The target is prefoldin subunit alpha from Candidatus Lokiarchaeota archaeon.

Target sequence: MENPQQNAQALLYQLRYLREQRDMYSQQLEIINASLNNLINTKNTVENLKAVNDGEEILVPIGGILNLKAKVTNPDKVLLYAGHDVVIEKNLEDSIEYIDKMISQHNEQVEFLRERTQKLEQSIQQATQTLQNMSQGLGQNLGMVNE

Starting minibinder sequence: PSPSLLLKAQEAVYALFQLIIAEEIEDEDKEKAMELVEEIAKEMGDEESKAFYELAKASPDPLEVAFDVAIRLLSKLQ

In silico complex, binder last:
């Protein structure tokens, strides 16, 4: 069995790993929630596009501070990013179905990561308590011989 | 650091998530998951990413660690 100092050092490494993992889950949750909001807004825009006529003028937001005037061409179809630098033209109904699948996937990941974050917090608390108990035991052993 | 690598990492995280919540997991599916993490780590090319993959490969619970590794790789790309 390892000596107490080696056990405490191993627990410190585990605690650092767990905290890093929790922080990364929190980062992913933030990014996924932002993406989810964008997907919901995208779905609303595609639904509104059903009422847009060919050649109708719209404002295209750029970076939140600029708007470009543009005319809509072929509003019955949109260009969808399909991964691997591939863009696919889809009709509005198929695009909404794709967006709904992405929303569902994002919601499932959010729920999963929230549950894992809770388990990580419990593991962090347990490791912290164990480390605290080991520190008290080390202090007690060091103080036992007061001669 | 291409957009396609970011999408691969996002796909790896989702695929590993689905395997972890599945009630029945075949050895072939586990191997595919490990190969996906390996592919991403190799494309990133740095020593830390390779070390994360080796950690998952050596783990007694490879899917759980591979998911955590995929999350770490995704975080580096974001």
């Amino acid at each position: 069995m390892e000596n107490p100092q080696q056990n405490a050092q191993a627990l410190l490494y585990q605690l650092r790993y767990l905290r890093e993992q929790r922080d990364m889950y929190s980062q992913q949750l933030e990014i996924i929630n932002a993406s989810l909001n964008n997907l919901i807004n995208t779905k609303n825009t595609v639904e509104n596009l059903k009422a847009v006529n060919d050649g109708e003028e719209i404002l295209v937001p750029i970076g939140g501070i600029l708007n470009l005037k543009a005319k809509v061409t072929n509003p019955d179809k949109v260009l969808l990013y399909a991964g691997h630098d591939v863009v696919i033209e889809k009709n509005l109904e198929d695009s909404i179905e794709y967006i709904d699948k992405m929303i569902s996937q994002h919601n499932e990941q959010v729920e999963f990561l929230r549950e894992r974050t809770q388990k990580l917090e419990q593991s962090i608390q347990q490791a912290t308590q164990t480390l605290q108990n080991m520190s008290q035991g080390l202090g007690q052993n060091l103080g036992m011989v007061n001669e | 650091p291409s957009p396609s690598l970011l999408l691969k990492a996002q796909e790896a995280v989702y695929a590993l998530f689905q395997l972890i919540i599945a009630e029945e997991i075949e050895d072939e599916d586990k191997e595919k998951a490990m190969e996906l993490v390996e592919e991403i780590a190799k494309e990133m090319g740095d020593e830390e990413s390779k070390a994360f993959y080796e950690l998952a490969k050596a783990s007694p619970d490879p899917l759980e660690v591979a998911f955590d590794v995929a999350i770490r790789l995704l975080s580096k790309l974001q």

All structures and effects on binding described here are computed, and none has been tested by experiment.

The first step applies I21R to the starting binder, the initial reference, in which I21 of helix 1 rests against target F112. The swap appears to improve predicted binding and becomes the reference. R21 keeps the F112 contact and adds a salt bridge to target E108, suggesting that arginine suits this site by combining a long nonpolar stem with a charged tip.

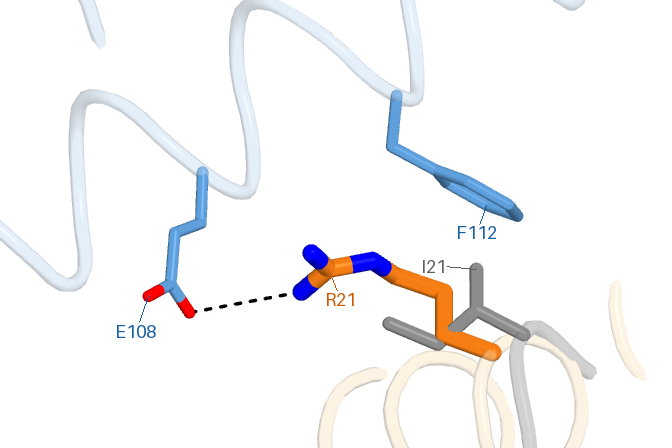
I21R beside target E108 and F112, with the old side chain in gray, the new one in orange and target residues in blue. Here and below, any dashes link polar atoms that lie close in one sampled model; some don't hold up in repeat predictions, and the text doesn't count them.

Y14R+I20R replaces two helix 1 residues that touch target Q109 and F112, respectively. In silico, affinity declines sharply relative to the reference, which is kept. The variant has no reliable bound position. Charge may be a poor substitute for packing here, although neither swap is tested alone.

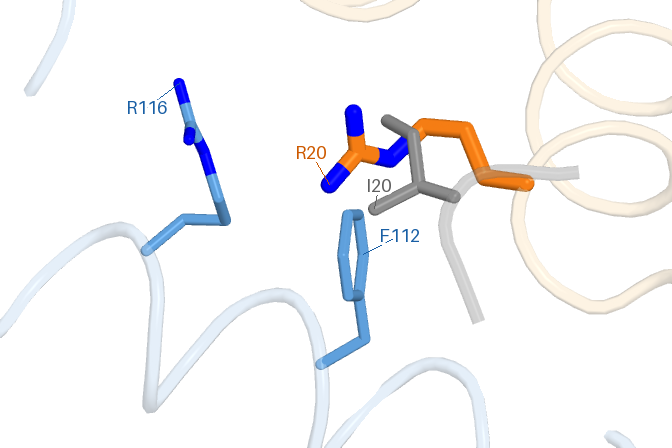
I20R with target F112 and R116.

In L7R+E64D, the old leucine on helix 1 grazes target loop residue H84, and the old glutamate on helix 4 pairs with target R116. With both introduced, the prediction is an improvement, and the pair is carried forward. R7 lies against H84 and hydrogen bonds to it, while D64 preserves the salt bridge. Arginine's longer reach is a plausible cause, but the shorter acid may also contribute.

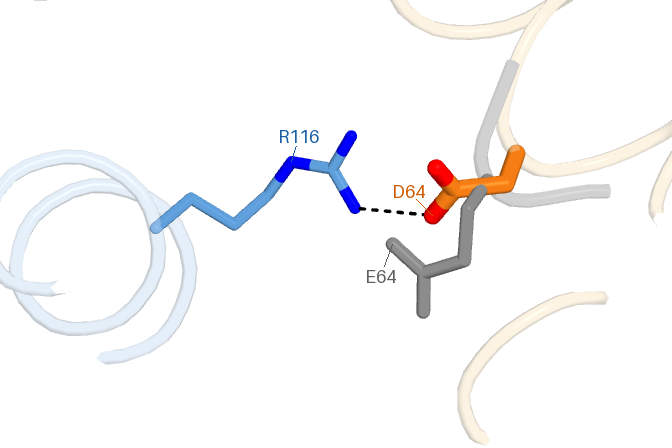
E64D with target R116.

F17N removes a helix 1 ring that contacts target E108, Q109 and F112. It produces weaker modelled binding and is not kept. N17 reaches only F112, and binder R21 loses its salt bridge to E108. The ring probably both covers this patch and helps position the neighboring arginine.

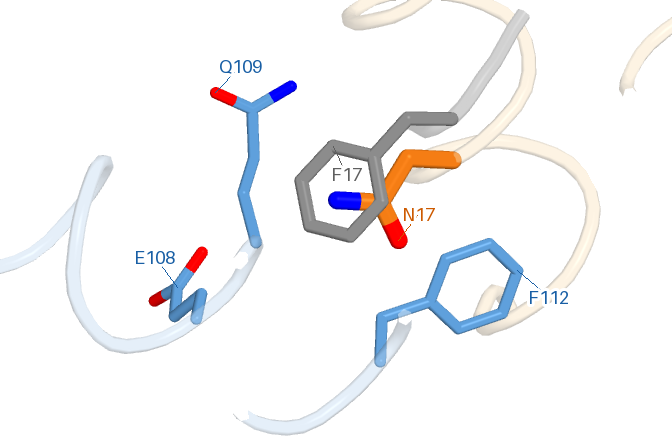
F17N with target E108, Q109 and F112.

P1M+L6K+F17L+R72F alters the same ring, two residues without stable target contacts, and R72 on helix 4, which pairs with target E20 and lies against target Y17 and M24. Predicted affinity decreases greatly, so the reference stands. No dependable pose emerges. Losing the ring or the salt bridge could be responsible, but this step cannot separate the swaps.

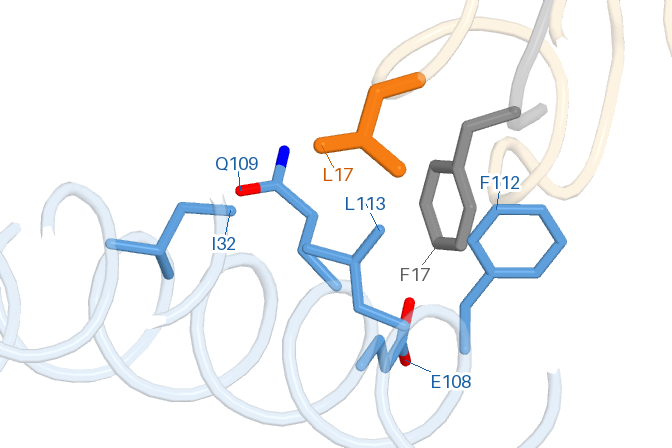
F17L with surrounding target residues, including E108, Q109 and F112.

D64P+F67Y+R72E+Q78R changes helix 4 and the binder's tail. In the reference, D64 and R72 pair with target R116 and E20, F67 sits among target Y25, F112, L113 and R116, and Q78 meets target Q28 and I31. The combination appears to impair predicted binding severely and is dropped. The binder cannot be placed with confidence. Proline may distort the helix, and E72 may repel target E20.

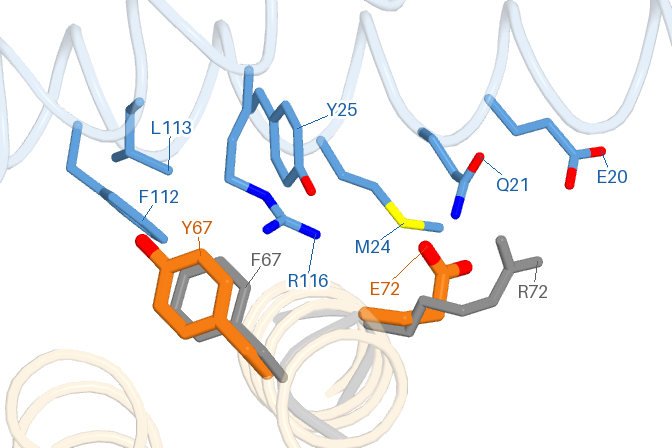
F67Y+R72E laid onto the reference pose, with target residues including E20, M24, Y25, F112 and R116.

R72F alone replaces the arginine that contacts target Y17, E20 and M24. Computed affinity falls far below that of the reference, which is retained. F72 finds no lasting partner, the binder shifts, and its Y14, R21 and F67 lose contact with target Q109, F112 and Y25, respectively. R72 therefore seems to anchor the pose, and its loss may suffice to explain the earlier variant containing R72F.

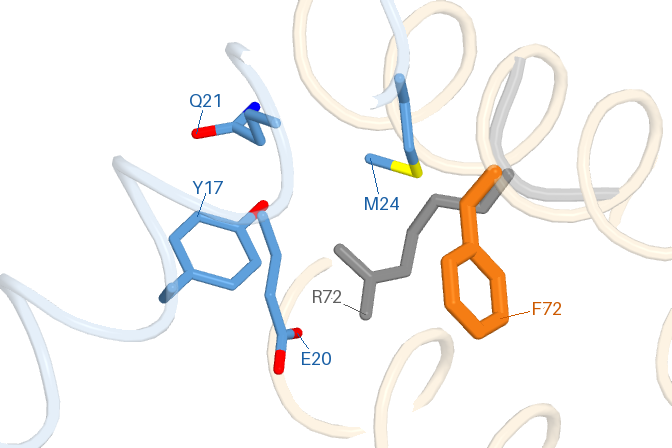
R72F with target Y17, E20, Q21 and M24.

R21A shortens the side chain that pairs with target E108 and leans on target F112. The predicted verdict is a large impairment, and R21 stays. The complex has no well-defined arrangement, probably because a methyl group supplies neither the charge of arginine nor the packing that even isoleucine offers.

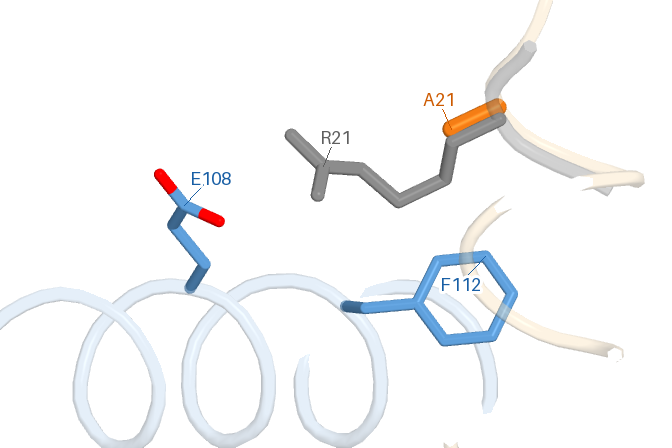
R21A with target E108 and F112.

D64Q+D68A+R72Y+S75T changes a row of polar residues on helix 4. Both aspartates pair with target R116, D68 also contacts target Q21 and Y25, R72 pairs with target E20, and S75 meets target M24 and Q28. The result is much weaker modelled binding, and the set is rejected. In a shifted pose, Q64 hydrogen bonds to target Y25 and R116, A68 skims target Q28, Y72 has no stable partner and T75 touches target I31. Removing the salt bridges probably lets the helix slide.

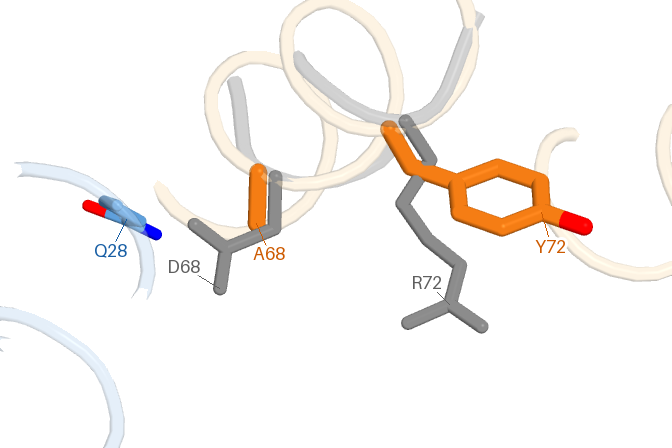
D68A+R72Y near target Q28, with the old binder laid onto the new pose.

Y14Q+F17V+D64E+D68L replaces the helix 1 rings that together cover target Q105, E108, Q109 and F112, along with both aspartates facing target R116. Expected affinity decreases steeply, leaving the reference in place. No trustworthy pose is found. Since E64 forms the salt bridge in the starting design, the smaller helix 1 side chains and the uncharged L68 are likelier causes.

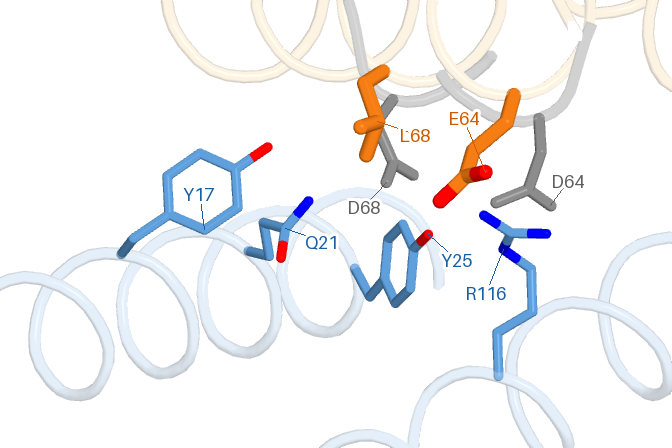
D68L+D64E laid onto the reference pose, with target Y17, Q21, Y25 and R116.

F17H+F67W+I71L+Q78N exchanges two rings that contact target F112, an isoleucine lying on target M24, Y25 and Q28, and the glutamine that meets target Q28 and I31. These swaps appear to impair modelled binding greatly and are discarded. H17, W67 and L71 keep their predecessors' partners, but N78 loses the hydrogen bond to Q28, and binder R21 switches from target E108 to E115. Such modest changes do not readily explain so large a decline.

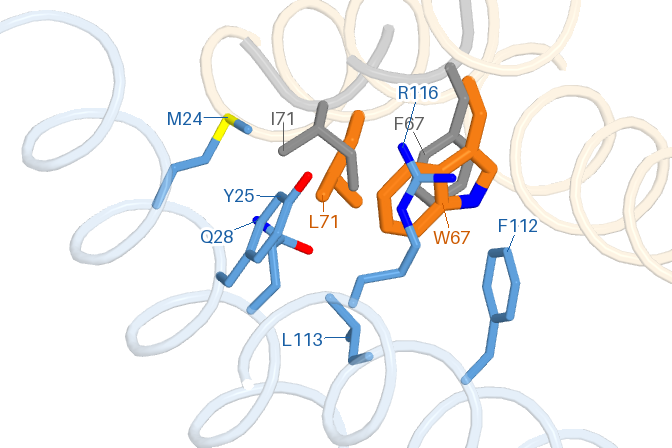
F67W+I71L with target M24, Y25, Q28, F112, L113 and R116.

F52N+D64K replaces a helix 3 ring touching target Y17 and an acid paired with target R116. In silico, affinity declines, and the reference is unchanged. N52 makes no stable contact, and K64 only brushes R116. Lost packing and a positive charge facing arginine could each contribute.

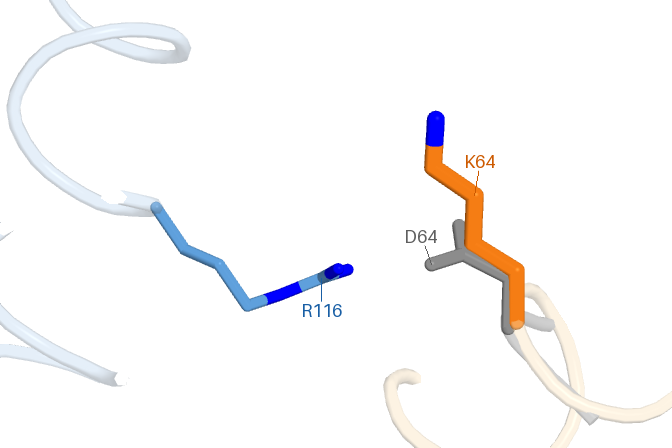
D64K with target R116.

F67Y, now on its own, adds a hydroxyl to the ring among target Y25, F112, L113 and R116. The computed verdict is improvement, and the variant becomes the reference. Y67 keeps all of these partners except Y25, so the contacts do not explain the gain. The result does suggest that the other swaps drive the decline of D64P+F67Y+R72E+Q78R.

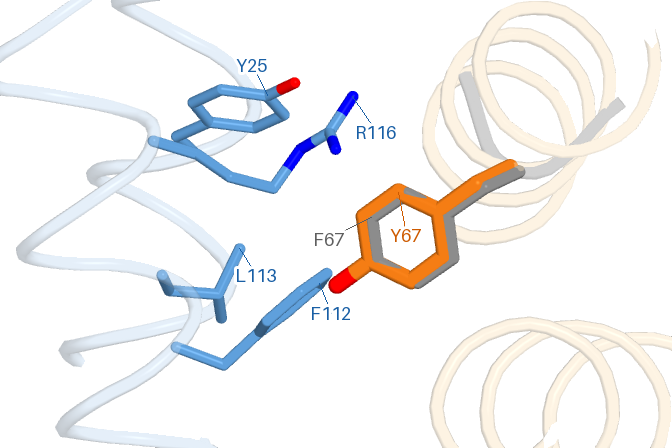
F67Y with target Y25, F112, L113 and R116.

In S4E+I40V+V65A+S75T, only the old S75 has a stable target contact, with M24. The set produces tighter predicted binding and is carried forward. T75 touches target M24 and Q27 and hydrogen bonds to target Q28, while the other three positions still lack steady partners. Threonine's extra methyl may improve the fit, although effects of the other swaps on the binder's fold cannot be excluded.

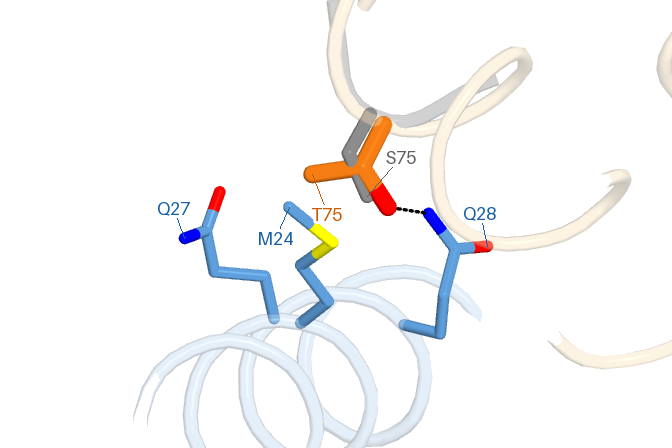
S75T with target M24, Q27 and Q28.

R21N+I71S replaces the arginine facing target E108 and F112 and the isoleucine on target M24, Y25 and Q28. Predicted affinity decreases sharply, and neither swap is kept. N21 still touches F112 but forms no salt bridge, S71 scarcely reaches the target, and binder F52 loses target Y17. The loss of charge pairing, of nonpolar bulk or of both is the likely cause.

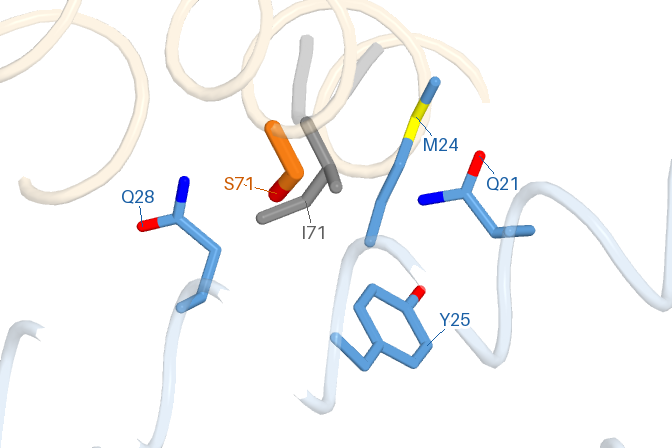
I71S with target Q21, M24, Y25 and Q28.

E38D+R72H changes a helix 2 residue with no stable target contact and the arginine that engages target E20 and M24. The pair appears to impair computed binding, so the reference holds. H72 retains M24 without the salt bridge, and binder I71 and T75 both lose M24. As with R72F, the likely problem is the absence of a long, positive side chain, although E38D is not tested separately.

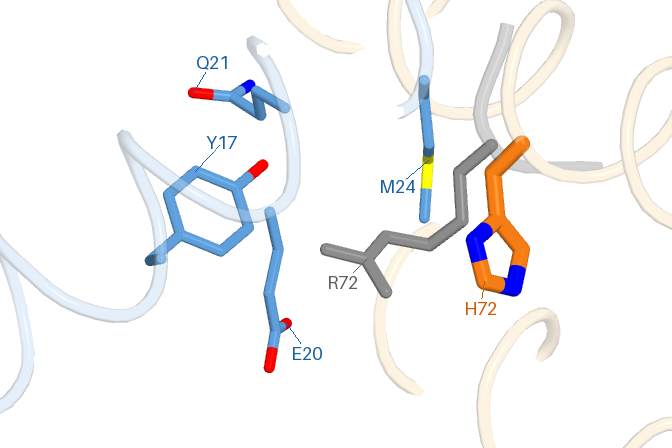
R72H with target Y17, E20, Q21 and M24.

The best design of the series carries S4E+L7R+I21R+I40V+E64D+V65A+F67Y+S75T. It is predicted to bind far better than the start, with a confidently modelled interface.

Final sequence: PSPELLRKAQEAVYALFQLIRAEEIEDEDKEKAMELVEEVAKEMGDEESKAFYELAKASPDPLDAAYDVAIRLLTKLQ

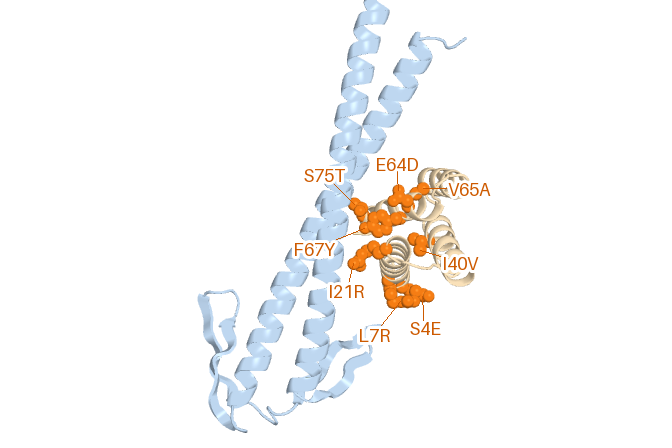
The final complex, with the target in pale blue, the binder in pale orange and side chains that differ from the start as orange spheres.

The predictions favor a binder whose helices 1 and 4 cover the target's nonpolar surface around F112, M24 and Y25 and flank it with salt bridges. The clearest preferences, each backed by a single swap, are arginine at binder position 21 for target E108, arginine at 72 for target E20, phenylalanine over asparagine at 17, and tyrosine over phenylalanine at 67.

Combined swaps give less direct support for acids at binder positions 64 and 68 facing target R116, for packing by binder Y14, I20 and I71, for R7 at target H84, and for T75 and Q78 at target Q28. The predictions disfavor neutralizing or reversing the paired charges and placing small polar or charged side chains at the packing positions. Even several conservative swaps made together at the interface can carry a large predicted cost.